# Editing a nanobody against a cupin type-2 domain-containing protein

The target is a cupin type-2 domain-containing protein, and the sequence used here may cover only one domain of it. The binder is a nanobody.

Target sequence: MLMQLNGVGVANVTFEPACRNNWHIHYGEKGGGQILLVTGGRGWYQEWGKEAQVLHAGDVVAIPVGVKHWHGAAKDSWFAHIAIEVPGENTSNEWLEPVSEEEYKKLK

Starting nanobody: EVQLVESGGGVVQPGGSLRLSCAASGFTFSKYGMYWYRQAAGIERELIASITRREYANYVDSVKGRFTISRDNSENTMYLQMNSLRAEDTGLYYCAAYRYRDGKYSEYWGQGTLVTVSS

Structure prediction before any mutation:
């Protein structure tokens, strides 16, 4: 569910086990990007070319503009977070390829 | 209807070069990322290179530094320049695109173009 005040979008997001978004990029100028505030379960955040980072309740992730990344639930756990859309100019999203099933399976 | 058509495959000696093309139609090419996959015999299809709608490129380690992905939005065509080819690069090369709409993904694939690297 998305709520908005003065250009700041806030969503409460929940993933069922093994559910995750495709790789994607947040675009924007003079701001932009996204902040995740993890509220429960166990999940993953990964930037392209880097190791996946496990997430638990209380963790905070800042996702810069222009960075190819994904996030979602672990294969055996639900995962929940608040998403805060950082205000900026000319913001948009590009949704890319699915996360490789072969690589996803290697994550615990 | 979305169509992706690969061309430029062929037989080349190790160390040689080839340039693949993927001609796209049936969608607004400039709004979507484009992808090259390859499939060697007995192996699942693997992503090797991608390019965003803003032309940011990504590569898997096995081709980085040797292959270059590019796009020409005025011609609705994506390219893969393959240099320093090795025997392990032999396979069927596919272009792909993904469309995300109302929470669902659609996949579009070409028929593939064969690259054979042999002495």
């Amino acid at each position: 569910m998305l709520m908005q005040l003065n250009g700041v979008g806030v969503a409460n997001v929940t993933f069922e086990p093994a559910c995750r978004n495709n790789w994607h990029i947040h675009y924007g100028e003079k701001g932009g990007g996204q902040i995740l505030l993890v509220t429960g379960g166990r999940g993953w955040y990964q930037e392209w070319g880097k190791e996946a980072q496990v997430l638990h309740a209380g963790d905070v992730v800042a996702i810069p503009v222009g960075v190819k990344h994904w996030h979602g639930a672990a294969k055996d756990s639900w995962f929940a977070h608040i998403a805060i859309e950082v205000p900026g100019e000319n913001t948009s999203n590009e949704w890319l390829e699915p996360v490789s099933e072969e690589e996803y399976k290697k994550l615990k | 209807e979305v169509q992706l058509v690969e061309s430029g495959g062929g037989v080349v000696q190790p160390g040689g070069s080839l340039r693949l093309s993927c001609a796209a139609s049936g969608f607004t090419f400039s709004k979507y990322g484009m992808y090259w996959y390859r499939q060697a015999a007995g192996i699942e299809r693997e992503l090797i290179a991608s390019i965003t709608r803003r032309e940011y490129a990504n590569y898997v380690d096995s081709v980085k530094g040797r292959f270059t992905i590019s796009r020409d939005n005025s011609e609705n065509t994506m390219y893969l320049q393959m240099n320093s080819l090795r025997a392990e690069d032999t396979g069927l090369y596919y272009c792909a695109a993904y469309r995300y709409r109302d929470g669902k993904y659609s996949e579009y694939w070409g028929q593939g173009t064969l690259v054979t690297v042999s002495s």

The site lies mostly on strands of the target, centring on the stretch from Ser92 to Glu97, with Asn22, Tyr27, Trp48 and Pro98 nearby. It mixes acidic side chains with aromatic and aliphatic surface. All three CDR loops of the nanobody meet it, along with part of the framework. Residues are numbered sequentially along each chain, not by an antibody scheme.

All structures and outcomes described here are model predictions, and none comes from an experiment. Each round is compared with the baseline, the best design up to that point.

## Round 1: Tyr35Arg

Tyr35Arg, in CDR1, ranks worse than the starting design and is dropped. The tyrosine rests against target Leu96 and Glu97, whereas the arginine variant cannot be placed with confidence. A positive charge might seem suited to the glutamate, but it apparently does not make up for losing the ring.

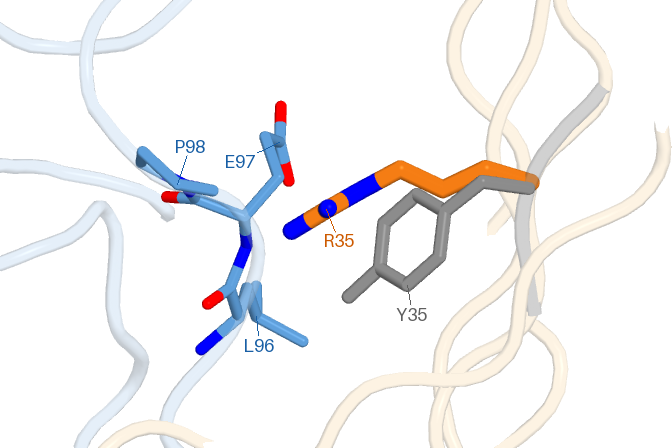
Tyr35Arg laid onto the earlier pose near target Leu96, Glu97 and Pro98, with the old side chain gray, the new one orange and target residues blue. Here and below, any dashes link polar atoms that lie close in one sampled model; a bond that most other predictions lack is treated as absent in the text.

## Round 2: Arg54Phe

Arg54Phe, in CDR2, scores below the baseline and is not kept. Binder Arg54 lies against target Tyr27, a pairing that can benefit from attraction between a cation and an aromatic ring. Phenylalanine could in principle stack there, but the variant has no reliable pose to inspect.

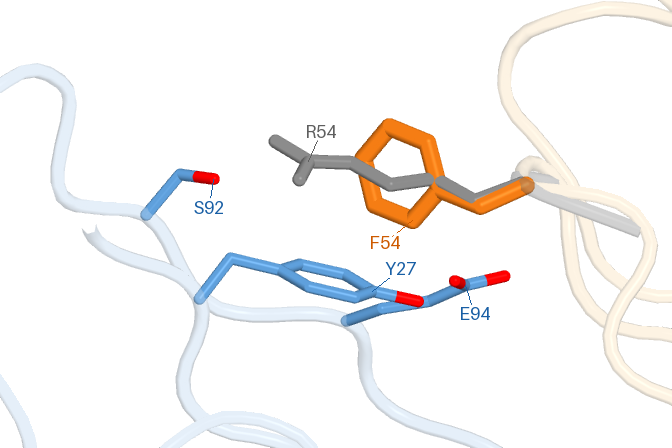
Arg54Phe overlaid on the earlier pose, with target Tyr27, Ser92 and Glu94.

## Round 3: Thr52Asn

With Thr52Asn in CDR2, the design ranks far worse, and threonine stays. The threonine packs against target Leu96, and the predicted arrangement becomes uncertain without it. A compact, branched side chain with a methyl group may fit here better than a more polar amide.

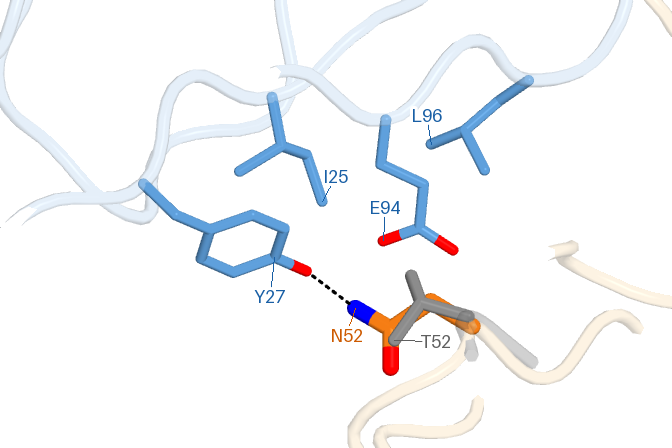
Thr52Asn beside target Ile25, Tyr27, Glu94 and Leu96.

## Round 4: Tyr32His + Thr52Ile

Tyr32His + Thr52Ile, spanning CDR1 and CDR2, scores below the baseline, so neither edit is retained. Beforehand, binder Tyr32 only grazes target Glu94, while binder Thr52 meets target Leu96. The variant yields no dependable pose, and the cost cannot be assigned to either edit alone.

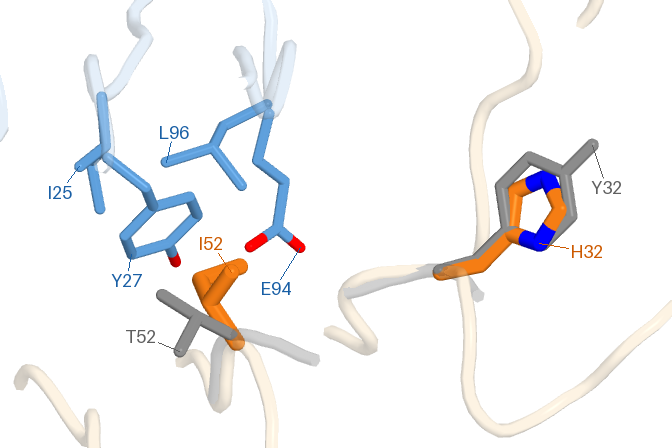
Tyr32His + Thr52Ile laid onto the earlier pose, with target Ile25, Tyr27, Glu94 and Leu96.

## Round 5: Asn58Leu

Asn58Leu, in CDR2, scores above the starting design and becomes the baseline. Asparagine contacts target Trp48, and leucine keeps that contact while also reaching target Lys68. A nonpolar side chain plausibly suits the indole ring and the hydrocarbon stem of the lysine. In the framework, binder Leu47 now meets target Trp48, and binder Glu44 no longer sits near the like charge of target Glu102.

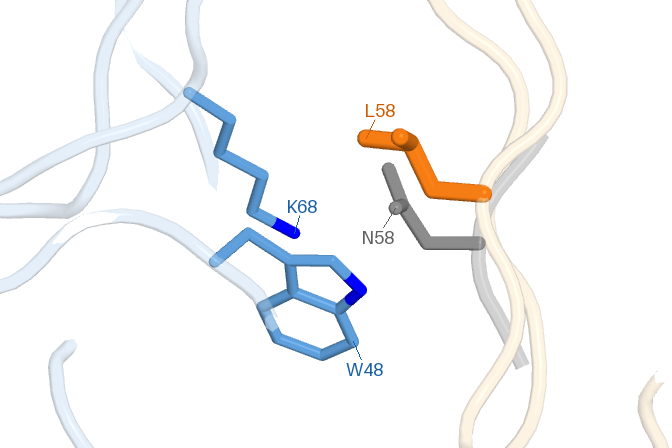
Asn58Leu with target Trp48 and Lys68.

## Round 6: Arg54Thr

Arg54Thr ranks far worse than the new baseline and is discarded. The arginine leans on target Tyr27, but with threonine the complex is no longer confidently predicted. Taken with the phenylalanine result, this suggests that both reach and positive charge matter at this CDR2 position.

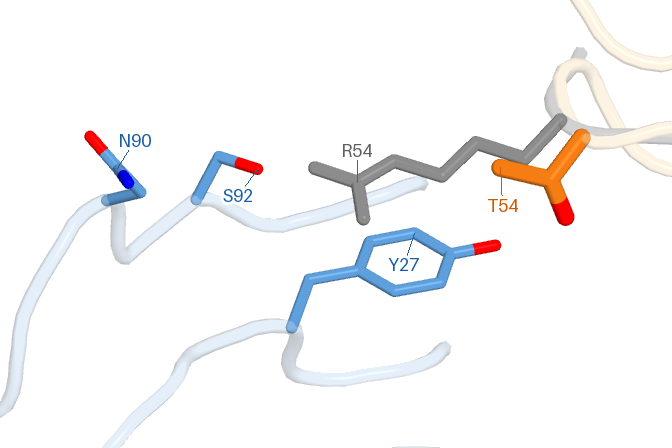
Arg54Thr near target Tyr27, Asn90 and Ser92.

## Round 7: Gly33Ala + Tyr100Arg

Gly33Ala + Tyr100Arg ranks better, and both edits are carried forward. In CDR1, glycine makes a backbone hydrogen bond to target Glu94, whereas alanine in this model only brushes target Glu94 and Leu96. In CDR3, arginine takes over the tyrosine's packing against target Trp95, possibly adding a cation–π attraction. Binder Glu44 also returns to the vicinity of target Glu102. These contacts do not clearly explain the gain, and neither edit can be credited separately.

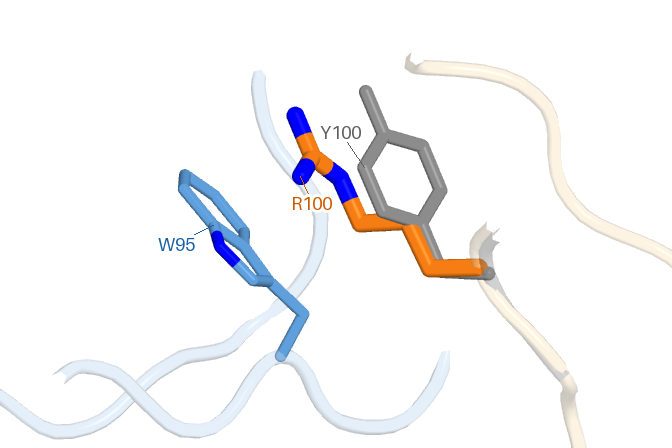
Tyr100Arg beside target Trp95.

## Round 8: Arg100Ser

Arg100Ser scores below the baseline, which keeps its arginine. The long side chain lies against target Trp95, while serine scarcely reaches target Trp95 or Asn22. Elsewhere, binder Tyr35 gains a hydrogen bond to target Glu97 but leaves Leu96, binder Thr52 engages target Tyr27 and Leu96, and binder Leu47 loses target Glu97. Amid these shifts, the simplest inference is that position 100 needs enough bulk to cover the tryptophan.

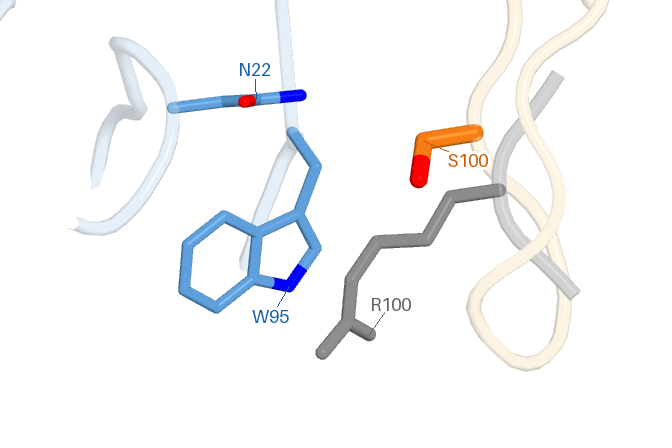
Arg100Ser with target Asn22 and Trp95.

## Round 9: Tyr98Val

Tyr98Val, in CDR3, ranks worse and is set aside. The tyrosine packs against target Glu97 and Pro98, whereas valine meets target Leu96 and Glu97 and misses the proline. Aromatic rings often pair well with proline, so losing that contact may account for the decline.

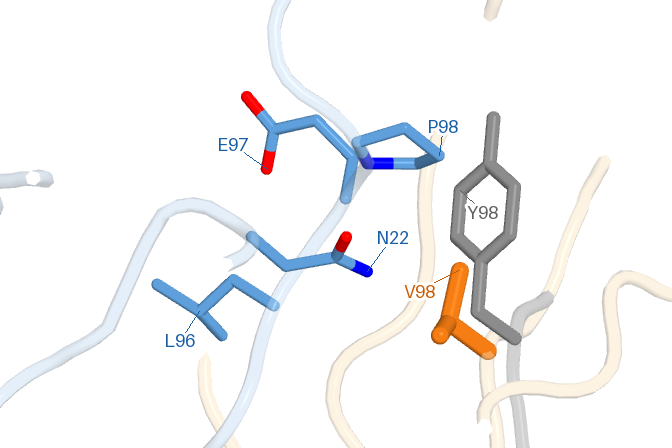
Tyr98Val among target Asn22, Leu96, Glu97 and Pro98.

## Round 10: Tyr35His

Tyr35His scores above the baseline and is adopted. Histidine preserves the packing against target Leu96 and Glu97, though not the hydrogen bond that the tyrosine by now makes to the Glu97 backbone. Binder Tyr98 gains contact with target Leu96, binder Tyr105 forms a hydrogen bond to the backbone of target Asn22, and binder Tyr56 parts from target Tyr27. The smaller ring may let CDR3 settle more closely against the site.

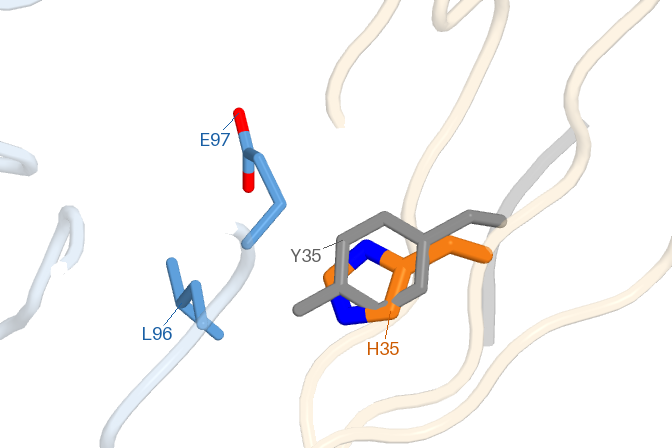
Tyr35His beside target Leu96 and Glu97.

## Round 11: Ala33Asn + Arg54Tyr

Ala33Asn + Arg54Tyr ranks far worse, leaving the baseline unchanged. In that baseline, binder Ala33 shows the backbone hydrogen bond to target Glu94, and binder Arg54 rests on target Tyr27. No trustworthy pose emerges for the variant. Asparagine may crowd the close backbone approach, but its effect cannot be separated from the loss of the arginine.

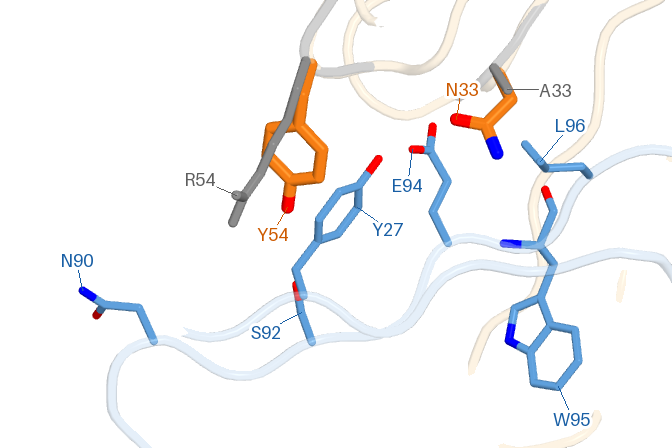
Ala33Asn + Arg54Tyr overlaid on the earlier pose, with target Tyr27, Asn90, Ser92, Glu94, Trp95 and Leu96.

## Round 12: Arg53Phe + Arg54Tyr

The CDR2 pair Arg53Phe + Arg54Tyr scores below the baseline and is not taken up. Both new rings pack against target Tyr27, as the arginines do, and binder Phe53 retains the packing and backbone hydrogen bond with target Glu94. What disappears is the hydrogen bonding from binder Arg53 to target Ser92 and the Asn93 backbone, which a phenyl ring cannot supply. That loss is a plausible cause, although the edit at position 54 may contribute.

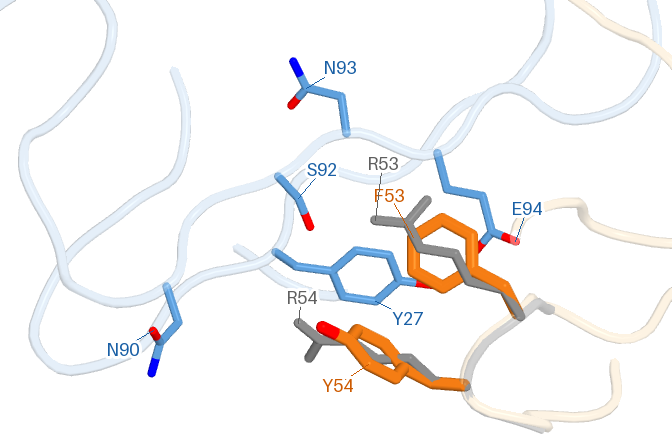
Arg53Phe + Arg54Tyr with target Tyr27, Asn90, Ser92, Asn93 and Glu94.

## Round 13: Thr52Asn

Thr52Asn, now made on the current baseline, again ranks far worse and is dropped. Here the threonine makes only glancing contact with target Ile25, Tyr27 and Glu94, yet replacing it leaves the pose uncertain. Such light contacts do not explain so large an effect. Threonine may instead help to shape CDR2.

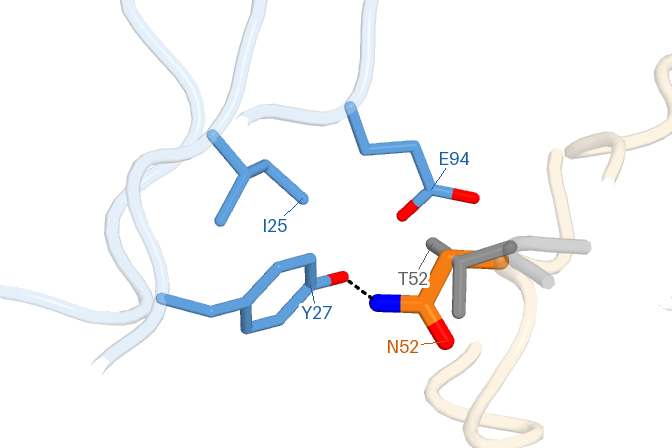
Thr52Asn near target Ile25, Tyr27 and Glu94.

## Round 14: Tyr98Phe

Tyr98Phe ranks about level with the baseline, so tyrosine remains. Phenylalanine keeps the packing against target Glu97 and Pro98 while losing Leu96, and the hydrogen bond from binder Tyr105 moves from the backbone of target Asn22 to its side chain. Set beside the valine result, this suggests that the ring matters at position 98 and the hydroxyl is dispensable.

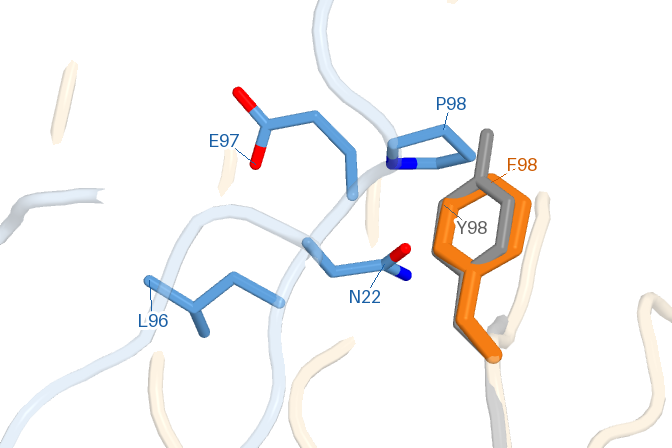
Tyr98Phe with target Asn22, Leu96, Glu97 and Pro98.

## Round 15: Leu58Tyr

Leu58Tyr scores above the baseline and is carried forward. By this stage the leucine packs only against target Lys68, whereas tyrosine spans target Ile25, Trp48 and Lys68. Binder Ser50 also gains a hydrogen bond to target Glu97. The progression from asparagine through leucine to tyrosine suggests that this patch rewards broader nonpolar coverage.

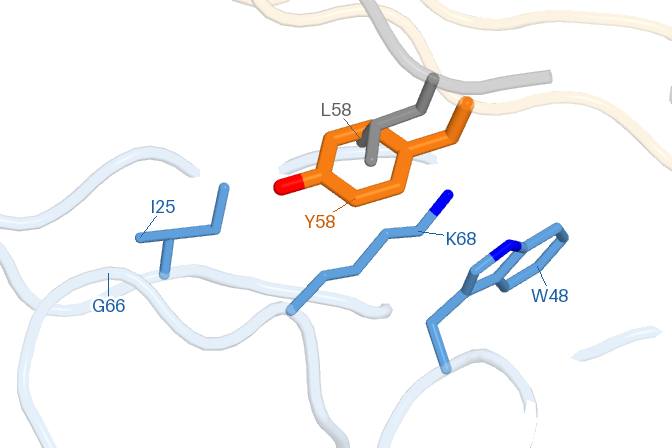
Leu58Tyr among target Ile25, Trp48, Gly66 and Lys68.

## Round 16: His35Lys

With His35Lys the design ranks far worse, and histidine stays. The ring sits against target Leu96 and Glu97, while the lysine variant cannot be positioned reliably. As with arginine, a long, flexible cation seems a poor match for this partly nonpolar spot, despite the neighbouring acid.

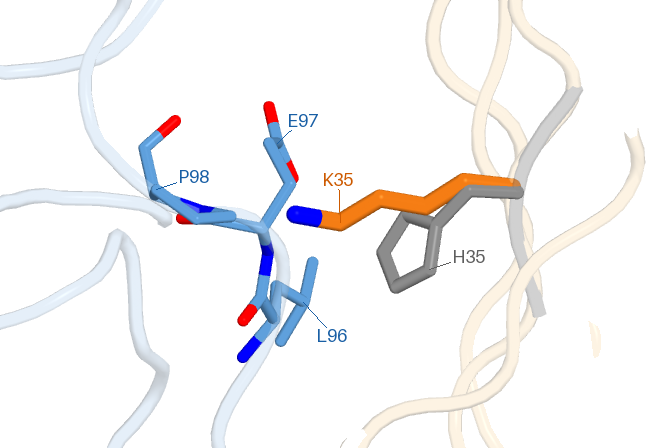
His35Lys laid onto the earlier pose, with target Leu96, Glu97 and Pro98.

## Round 17: His35Asn

His35Asn scores below the baseline and is not kept. Asparagine touches target Glu97 and hydrogen-bonds to it, but gives up the histidine's contact with target Leu96. Binder Ala33 loses its packing and backbone hydrogen bond with target Glu94, binder Ser50 switches from target Glu97 to Lys68, and binder Thr52 picks up target Tyr27 and Leu96. The new contacts apparently do not replace the fit that a small ring provides.

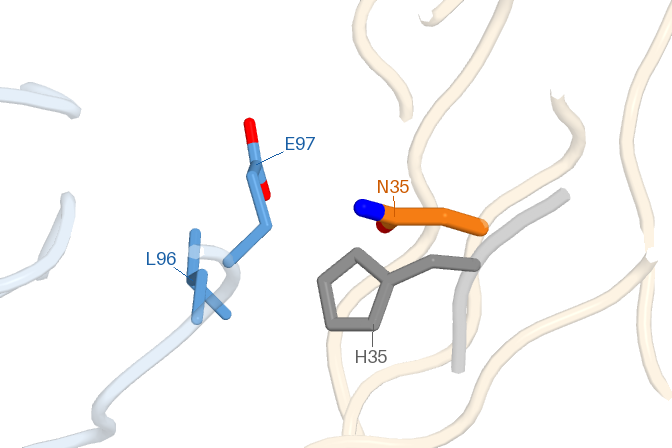
His35Asn beside target Leu96 and Glu97.

## The resulting design: Gly33Ala + Tyr35His + Asn58Tyr + Tyr100Arg

The best design overall is the one from round 15. It ranks far better than the starting nanobody, and its interface is predicted with confidence.

Final sequence: EVQLVESGGGVVQPGGSLRLSCAASGFTFSKYAMHWYRQAAGIERELIASITRREYAYYVDSVKGRFTISRDNSENTMYLQMNSLRAEDTGLYYCAAYRRRDGKYSEYWGQGTLVTVSS

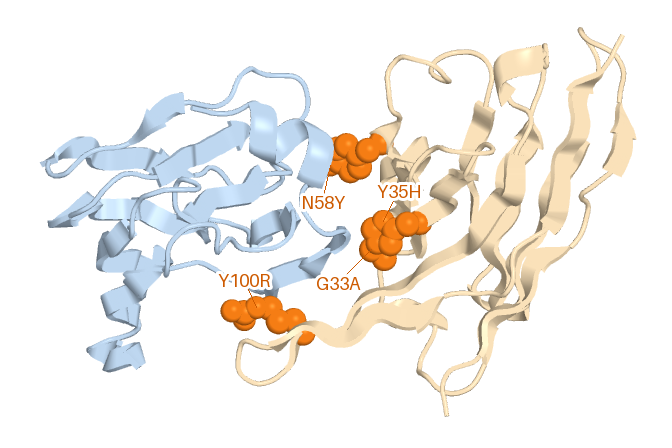
The whole final complex, with the target pale blue, the binder pale orange and the side chains that differ from the start as orange spheres.

## What the target wants from a binder

The predictions favour a binder that follows the target strand from Ser92 to Glu97. At one end, binder Arg53 hydrogen-bonds to target Ser92 and the Asn93 backbone, while the backbones of binder Ala33 and Arg53 engage target Glu94. In the middle, a large side chain such as arginine at binder position 100 covers target Trp95, alongside binder Tyr105, which also bonds to target Asn22. At the other end, the preferred residues are a compact ring, histidine, at binder position 35 against target Leu96 and Glu97, and tyrosine or phenylalanine at binder position 98 against target Pro98.

Beside the strand, the predictions favour a broad aromatic side chain at binder position 58, reaching target Ile25, Trp48 and Lys68, with framework Leu47 and Val60 also packing against the tryptophan. They likewise favour keeping binder Thr52 and leaving binder Arg54 against target Tyr27.

On the same computed evidence, the binder residues to avoid are arginine, lysine or asparagine at 35, asparagine at 52, phenylalanine or threonine at 54, valine at 98 and serine at 100. His32, Asn33, Ile52, Phe53 and Tyr54 are disfavoured only as members of pairs. Although the site carries acidic residues, positive charge is not favoured everywhere: the retained interface arginines all lie against aromatic rings of the target.